# Fitting a minibinder to an Fe/B12 periplasmic-binding protein

How can a small protein cover a surface that mixes greasy patches, exposed backbone and charged side chains? Nonpolar groups need close-fitting partners, while polar groups that give up water need hydrogen bonds in return. That is the problem posed by this site on an Fe/B12 periplasmic-binding domain-containing protein from a Nitrospirota bacterium.

The target sequence, possibly one domain of the protein, is: MAKLEQLRVPVFLMSPKTMEDIFGHINTVGRLVGHEKEGRLVVQGLRDRLAEVGRRLTRAKRIRVFYVVNTDPLISIGSASFIHQMVELAGGENIAGRMTMPYPKVSLEEVIRKDPEVIIFPIGTTEGIPEAEQNGWRKWTGLSAVAHNRLYQVQGVLVNRPGPRVVEGIEVLAHLLHPELFSSKESAR

The starting 66-residue binder is: MSLLLKIMNSMPDLLKSDDPENRREVFRVETKRGGKPEIIYLEMIRTDDDGVTVKVYKKKKDILRN

The predicted pose of the binder on its target:
């Protein structure tokens, strides 16, 4: 039944793994719908925003980041996750970044040993971390992130899946990690 | 938000949904071909392999509806 309606339709698969994949997909969809110039302008705008983030981060020290995917079991982001790429582009150093799987379990002992300067919790989605669980971290007063009150929330929709809003997510993360470099009124929220 | 950004933002929404009924999105797109207005339909379907397929139709009757 459905088979006949698709006989002559070209099929384009979107499965983005990188920022360049996202940009390429925007250009391709733009061509498919007859909005090719709009697609190129959207991509150029996104590239310009990323370049500006990179420019502001020139010579900045990377900030050690612990991103909380889940509290029990304790899960973070590894180097295969796109959130890891976002953290690095935002001028962060992911404390679980040597782990190659996308969402590794980590031990509290390891987190304490690595001493994150910032802890980030996603919110606003079913995958978000409840506030009580976020606040449970404040008892670890020896952590740099806790001692300097650098526990932050990020809207989960900005980091959950690769799409055009990943650039907005990177801007938000860069502001959180490097407030002195991004403290102008140009809010990316 | 431009229509192109709306289309591209629906891809991550489709990918994160566990609902088997939320695997598909269709967009009606106004475009021009040789200066003449044209309506096309863009269909996005989540695959079982954590991707999204994109198909373009010139006639509404050619797309699946469920």
């Amino acid at each position: 039944m459905a088979k006949l309606e698709q006989l002559r339709v070209p099929v384009f698969l979107m499965s983005p793994k990188t920022m360049e994949d996202i940009f390429g997909h925007i250009n391709t969809v733009g061509r498919l719908v007859g909005h090719e110039k709009e697609g190129r302008l959207v991509v150029q705008g996104l590239r310009d925003r990323l370049a500006e983030v990179g420019r502001r981060l020139t010579r900045a020290k990377r900030i050690r980041v612990f991103y909380v995917v889940n509290t029990d079991p304790l899960i973070s982001i590894g180097s295969a996750s796109f959130i890891h790429q976002m953290v690095e582009l935002a001028g962060g150093e992911n404390i679980a970044g040597r782990m190659t799987m996308p969402y590794p379990k980590v031990s509290l002992e390891e987190v304490i040993r690595k001493d994150p300067e910032v802890i980030i919790f996603p919110i606003g989605t079913t995958e978000g971390i409840p506030e009580a669980e976020q606040n449970g971290w404040r008892k670890w007063t020896g952590l740099s992130a806790v001692a300097h009150n650098r526990l932050y929330q990020v809207q989960g929709v900005l980091v959950n899946r690769p799409g055009p809003r990943v650039v907005e997510g990177i801007e938000v993360l860069a502001h959180l990690l490097h407030p002195e470099l991004f403290s102008s009124k140009e809010s990316a929220r | 938000m431009s229509l192109l950004l709306k289309i591209m933002n629906s891809m991550p929404d489709l990918l994160k949904s566990d609902d088997p009924e939320n695997r598909r999105e269709v967009f009606r797109v106004e475009t021009k071909r040789g200066g003449k207005p044209e309506i096309i339909y863009l269909e996005m379907i989540r695959t079982d392999d954590d991707g999204v397929t994109v198909k373009v139709y010139k006639k509404k009757k050619d797309i699946l509806r469920n």

The binder lays its first helix against the target's helices and loops, and pairs its third strand with a target strand. All structures and binding effects here come from computed models of the complex and their scoring, not from measurement. Each variant is compared with the parent sequence, meaning the best design so far.

## K16E and V52N

Binder Lys16, in the helix, rests against target Arg161. Val52, in the third strand, packs on target Met14 and shares a backbone hydrogen bond with it. What happens with an acid at 16 and an amide at 52?

Result: Predicted binding is far weaker, and the parent sequence stays. No reliable pose emerges. Glutamate might seem to suit a neighboring arginine, but asparagine puts a polar group beside methionine and favors strands less than valine does. Either replacement could be responsible.

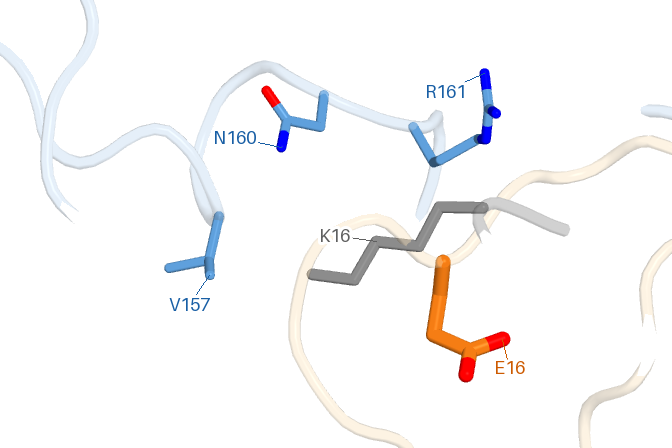
K16E is laid onto the earlier design's pose near target Val157, Asn160 and Arg161, with the old side chain gray, the new one orange and target residues blue. These views use one predicted model apiece and draw its polar contacts as dashes; a bond that most other predictions lack is treated as absent in the text.

## L42R and V52E

Binder Leu42, in the second strand, touches target Val33, and Val52 lies against Met14. How do charges fare at these positions?

Result: The variant scores far below the parent sequence and is dropped. The model cannot place it with confidence. Both target partners are nonpolar, so the new charges would probably shed water without compensation.

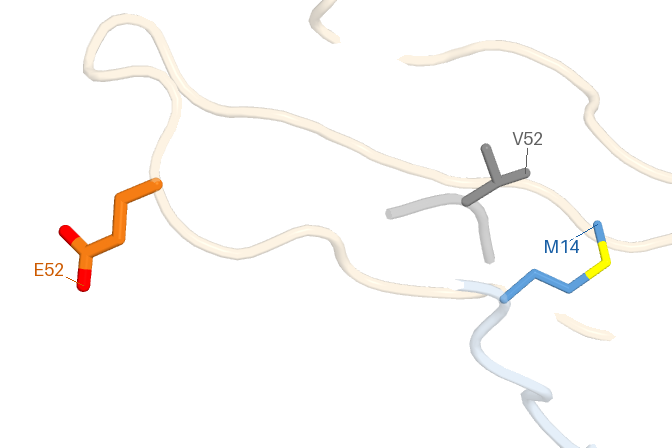
V52E is overlaid on the earlier pose beside target Met14.

## S2G and T31S

Binder Ser2, just before the helix, hydrogen-bonds to target Glu38. Thr31, in the first strand, bonds to the backbone of target Val33 and Gly34. What does trimming both side chains do?

Result: The predicted effect is neutral, so the parent sequence remains. Gly2 only grazes Glu38, while Ser31 keeps the bond to Val33 alone. The lost hydrogen bonds appear to contribute little, perhaps because water readily substitutes for them.

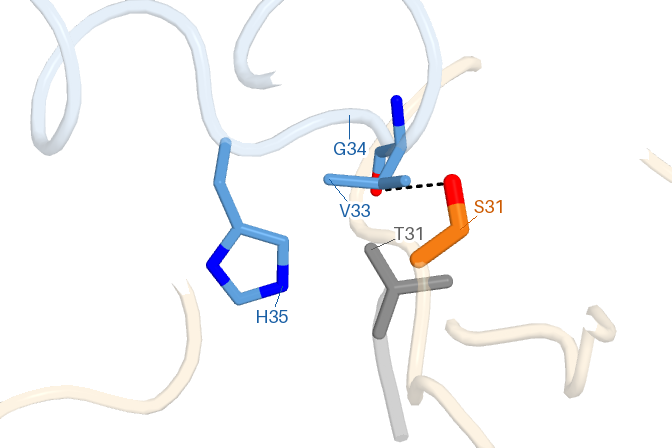
T31S is shown with target Val33, Gly34 and His35.

## E30K and V52L

Binder Glu30 forms a backbone hydrogen bond with target His35, and Val52 pairs with Met14. What follows from reversing the charge at 30 and lengthening the side chain at 52?

Result: Predicted binding is about the same, and neither replacement is kept. Lys30 hardly reaches His35. Leu52 preserves the backbone bond to Met14 but not the packing, and binder Met8, Asn9 and Val54 also lose some packing. Leucine's tolerance here suggests that a nonpolar residue maintaining the strand pairing is enough.

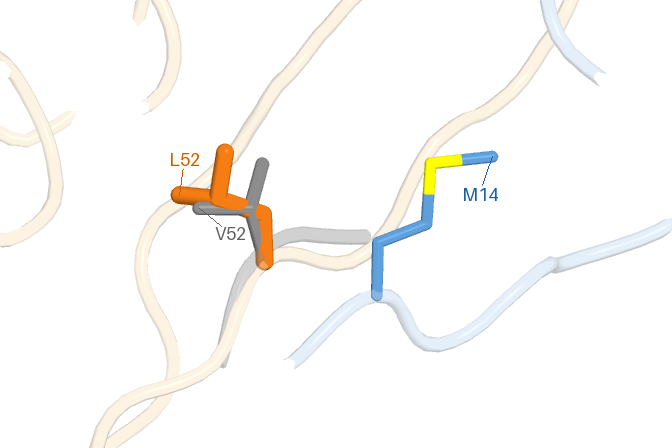
V52L appears next to target Met14.

## S2V and L4F

Binder Ser2 bonds to target Glu38, while Leu4 nestles among target Ile26, Val29, Gly30 and Glu38. How does the site respond to valine at 2 and an aromatic ring at 4?

Result: The predicted effect is negative, and the parent sequence stands. Val2 makes no lasting contact. Phe4 trades Glu38 for Gly39 and Val42, but binder Leu5, Met8 and Met11 lose packing, and binder Asp18 ends up near the like charge of target Glu127. Since losing the Ser2 bond is tolerated in the S2G variant, the likelier cause is the ring shifting the helix.

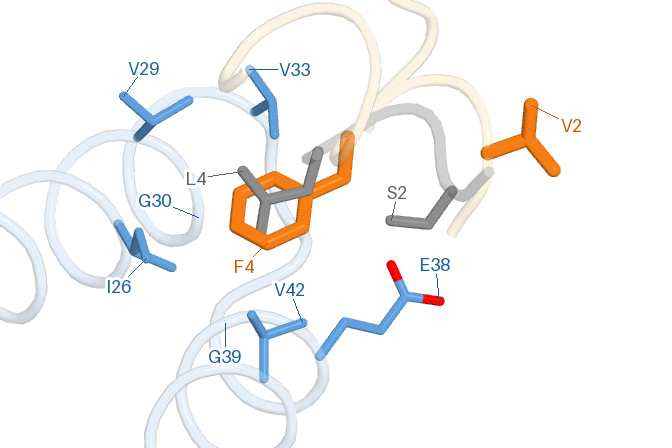
L4F and S2V are shown with target Ile26, Val29, Gly30, Val33, Glu38, Gly39 and Val42.

## I63H and L64Q

In the binder's tail, Ile63 has no persistent target contact and Leu64 just brushes target Gln6. What is the effect of making both polar?

Result: The variant scores level with the parent sequence and is not adopted. Neither new residue holds a contact, although binder Val56 and Lys58 now touch target Leu7. The tail probably lies too far out to matter much.

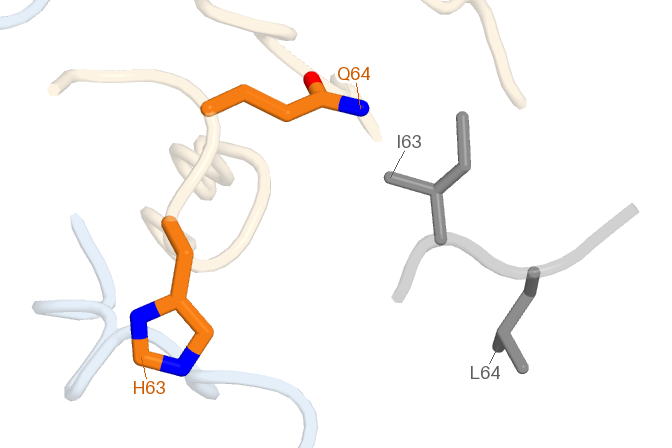
L64Q and I63H are shown with the old binder laid onto the new pose and no target residue close enough to draw.

## D18K and D49E

Binder Asp18 and Asp49 both sit in loops, without stable target contacts. What comes of reversing one charge and extending the other?

Result: Predicted binding is stronger, and this variant becomes the parent sequence. Neither new side chain makes a steady contact, so direct interactions do not explain the gain. Elsewhere, binder Pro12 adds packing on target Pro162, and Val56 on target Pro10. Lysine may suit the neighborhood of target Glu127 better than aspartate, but its effect cannot be separated from that of D49E.

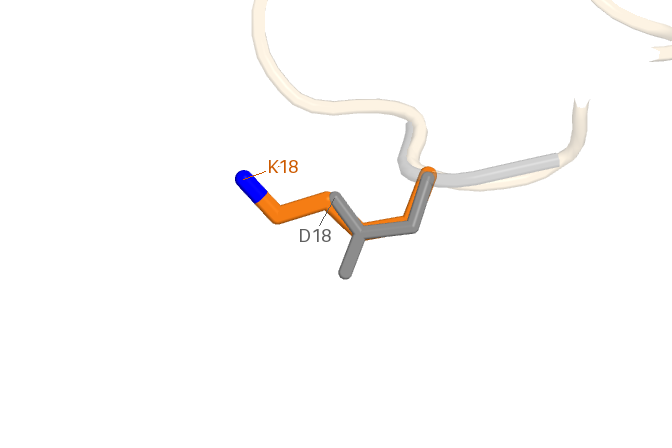
D18K is shown with no target residue near enough to draw.

## L4T and M8Y

Binder Leu4 covers target Ile26, Val29, Gly30 and Glu38. One helical turn along, Met8 reaches target Met14, His25, Ile26, Val29 and Pro164. How do threonine and tyrosine serve in their places?

Result: The predicted effect is strongly negative, with no dependable pose, and the variant is discarded. Threonine is shorter and more polar than leucine, and tyrosine cannot bend into a hollow as methionine can. Either could disrupt this largely nonpolar patch.

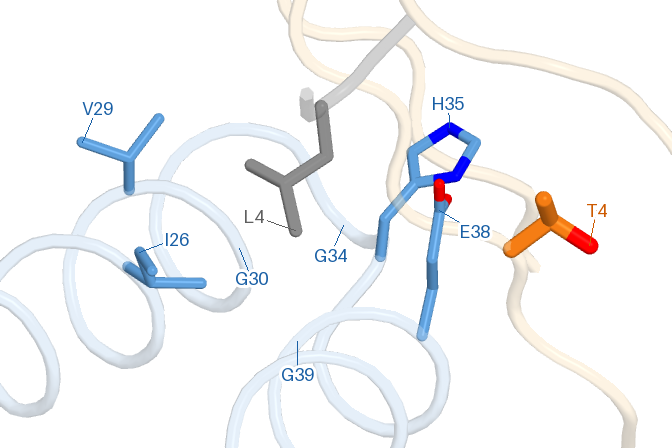
L4T is laid onto the earlier pose among target Ile26, Val29, Gly30, Gly34, His35, Glu38 and Gly39.

## L4Y and V54S

Binder Leu4 lies against the target helix bearing Val29 and Gly30. Val54 pairs its backbone with target Phe12 and packs on Phe12 and Met14. What if both positions carry hydroxyl groups?

Result: This variant falls far below the parent sequence in score and is set aside. Its placement is uncertain. Tyrosine may crowd the space at 4, as phenylalanine seems to, while serine offers less nonpolar surface and weaker strand preference at 54.

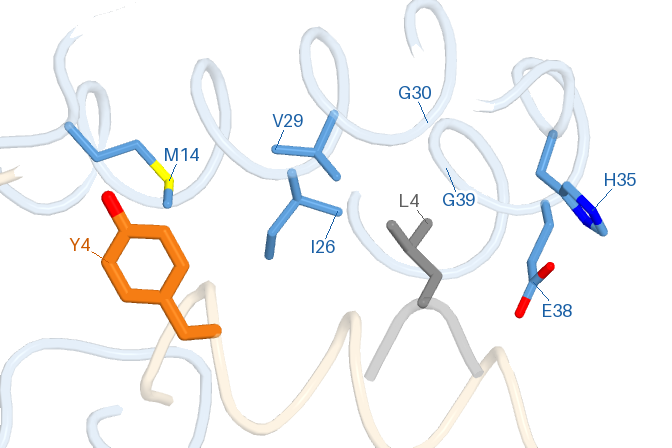
L4Y is superimposed on the earlier pose with target Met14, Ile26, Val29, Gly30, His35, Glu38 and Gly39.

## P12A and L15H

Binder Pro12 sits within the helix, against the target loop of Arg161, Pro162 and Gly163. Leu15 has no regular partner. What do alanine and histidine bring?

Result: Predicted binding is much stronger, and both replacements enter the parent sequence. Ala12 retains Arg161 and Pro162, and His15 packs on Pro162. Binder Asn9 moves from target Pro164 to hydrogen-bond with Arg165, which also forms a salt bridge with binder Asp13. Met8 and Met11 give up some packing.

Proline lacks the backbone NH that a helix uses for hydrogen bonding, so alanine may let the helix settle more favorably. The histidine contact could matter as well.

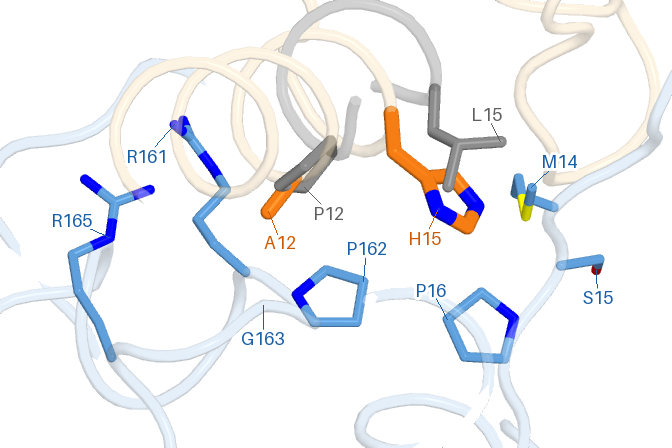
P12A and L15H are shown with target Met14, Ser15, Pro16, Arg161, Pro162, Gly163 and Arg165.

## A12Y and K16W

Binder Ala12 and Lys16 both touch target Arg161 and Pro162, and Lys16 now hydrogen-bonds to target Tyr103. What do large aromatic side chains do here?

Result: The variant scores far below the parent sequence, which is retained. Tyr12 adds target Pro16 and Gly163, and Trp16 spreads over Val69, Ile83, Tyr103, Glu127, Asn160 and Arg161. However, the Tyr103 hydrogen bond disappears, Asn9 lets go of target Arg165, and Leu5 leaves target Val42. The added bulk probably displaces the helix, so more contact need not mean a better fit.

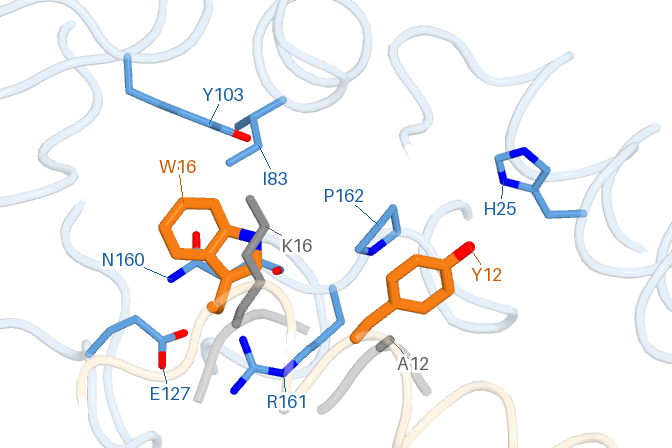
K16W and A12Y are shown with target His25, Ile83, Tyr103, Glu127, Asn160, Arg161 and Pro162.

## L5R and M11K

Binder Leu5 packs on target Val42 and Pro164, and Met11 on target Met14. How do long, basic side chains compare?

Result: Predicted binding is much weaker, and the parent sequence is unchanged. No convincing pose is found. Despite their hydrocarbon stems, arginine and lysine end in charges that these nonpolar partners are unlikely to accommodate.

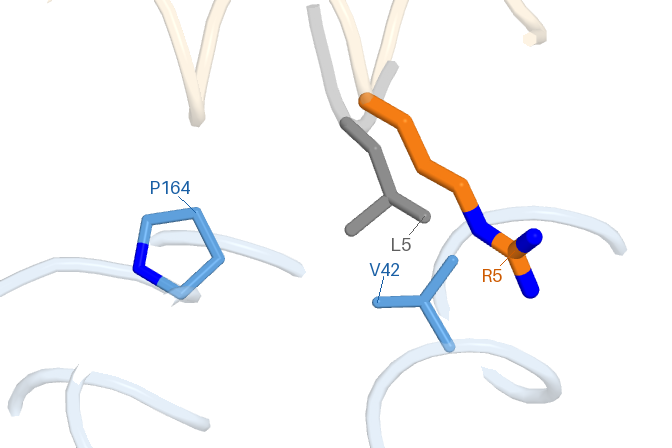
L5R is placed on the earlier pose beside target Val42 and Pro164.

## L5Y and A12V

Binder Leu5 meets target Val42 and Pro164, while Ala12 meets Arg161 and Pro162. What happens when both grow but stay uncharged?

Result: The predicted effect is negative, so the variant is left behind. Both new residues keep the same partners, yet binder Leu4 loses target Gly30 and Asn9 loses Arg165. That Arg165 loss also accompanies A12Y, hinting that position 12 has little room. Valine is a poorer helix former too, though Tyr5 may share the responsibility.

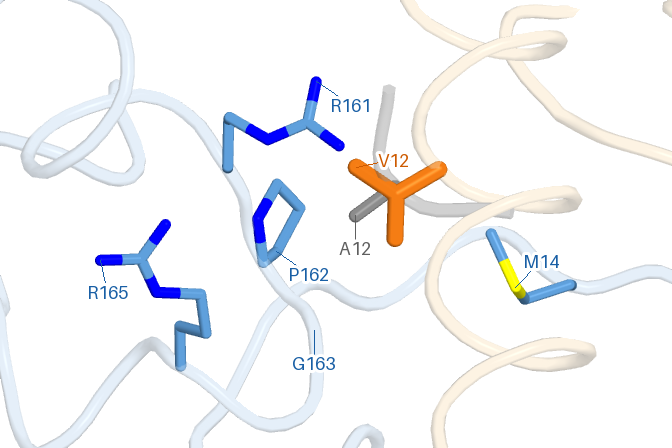
A12V is shown with target Met14, Arg161, Pro162, Gly163 and Arg165.

## I7L and K18R

Binder Ile7 skims target Val29 and Val33. In the current parent sequence, Lys18 packs on target Thr126 and Glu127 and has a backbone hydrogen bond with Thr126. What do these conservative replacements change?

Result: Predicted binding is essentially unchanged, and the parent sequence continues. Leu7 packs on Val33. Arg18 keeps lysine's contacts and adds hydrogen bonds to target Asn70 and the Val69 backbone. These may only repay the cost of displacing water and ordering a flexible side chain.

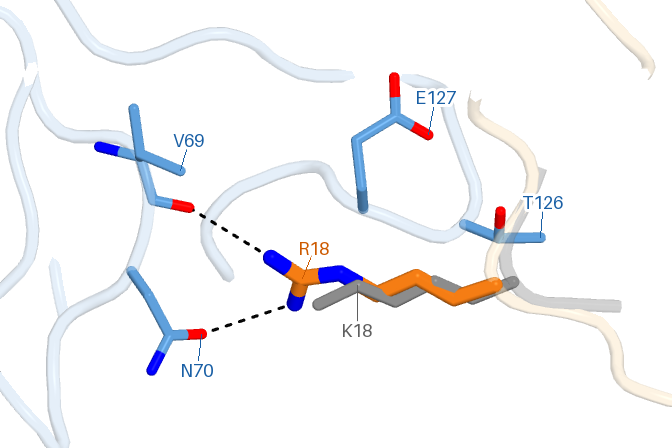
K18R is shown with target Val69, Asn70, Thr126 and Glu127.

## L5I and V52I

Binder Leu5 contacts target Val42 and Pro164, and Val52 pairs its backbone with Met14. How does isoleucine perform at both?

Result: The variant scores on a par with the parent sequence and is not carried forward. Ile5 keeps only Val42, and Ile52 maintains the pairing. Binder Leu4 and Glu30 gain backbone hydrogen bonds to target Glu38 and His35, respectively, while Lys18 leaves Thr126. Similar aliphatic side chains seem broadly interchangeable here.

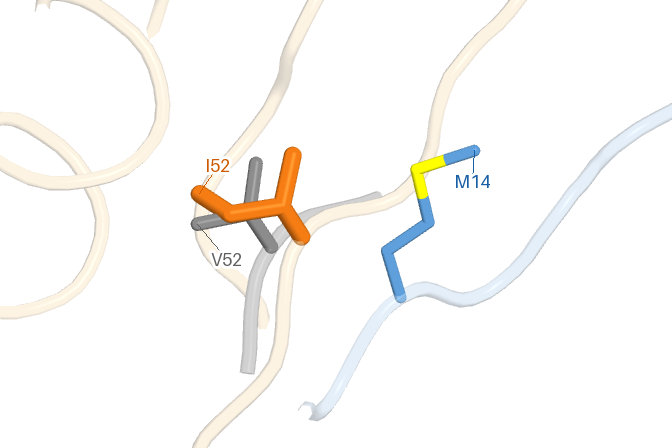
V52I is shown beside target Met14.

## What this target wants

The best design overall combines D18K, D49E, P12A and L15H. It scores far above the start and has a confidently predicted interface.

Its sequence is: MSLLLKIMNSMADLHKSKDPENRREVFRVETKRGGKPEIIYLEMIRTDEDGVTVKVYKKKKDILRN

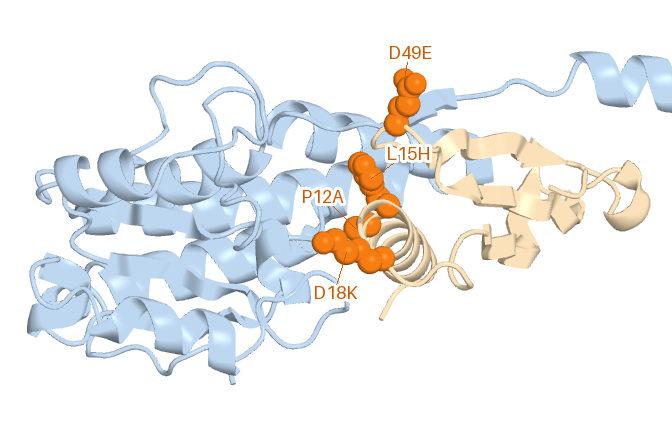
The whole final complex is shown with the target pale blue, the binder pale orange and side chains that differ from the start as orange spheres.

The predictions favor a binder helix with aliphatic residues at 4 and 5 and flexible, nonpolar methionines at 8 and 11, covering the target surface around Met14, Ile26, Val29, Val42 and Pro164. Further along, they favor a small residue at 12, with His15 against target Pro162. Binder Asn9 and Asp13 engage target Arg165, Lys16 bonds to Tyr103, and either lysine or arginine at 18 lies by Glu127.

On the binder's sheet, the models favor nonpolar residues at 52 and 54, paired with target Met14 and Phe12, and Leu42 against target Val33. Because the replacements come in pairs, these individual preferences are inferences. The predictions argue against charged or small polar residues on the greasy contacts, aromatic bulk at 4, 5, 8, 12 or 16, and adding contacts at the expense of the helix's fit.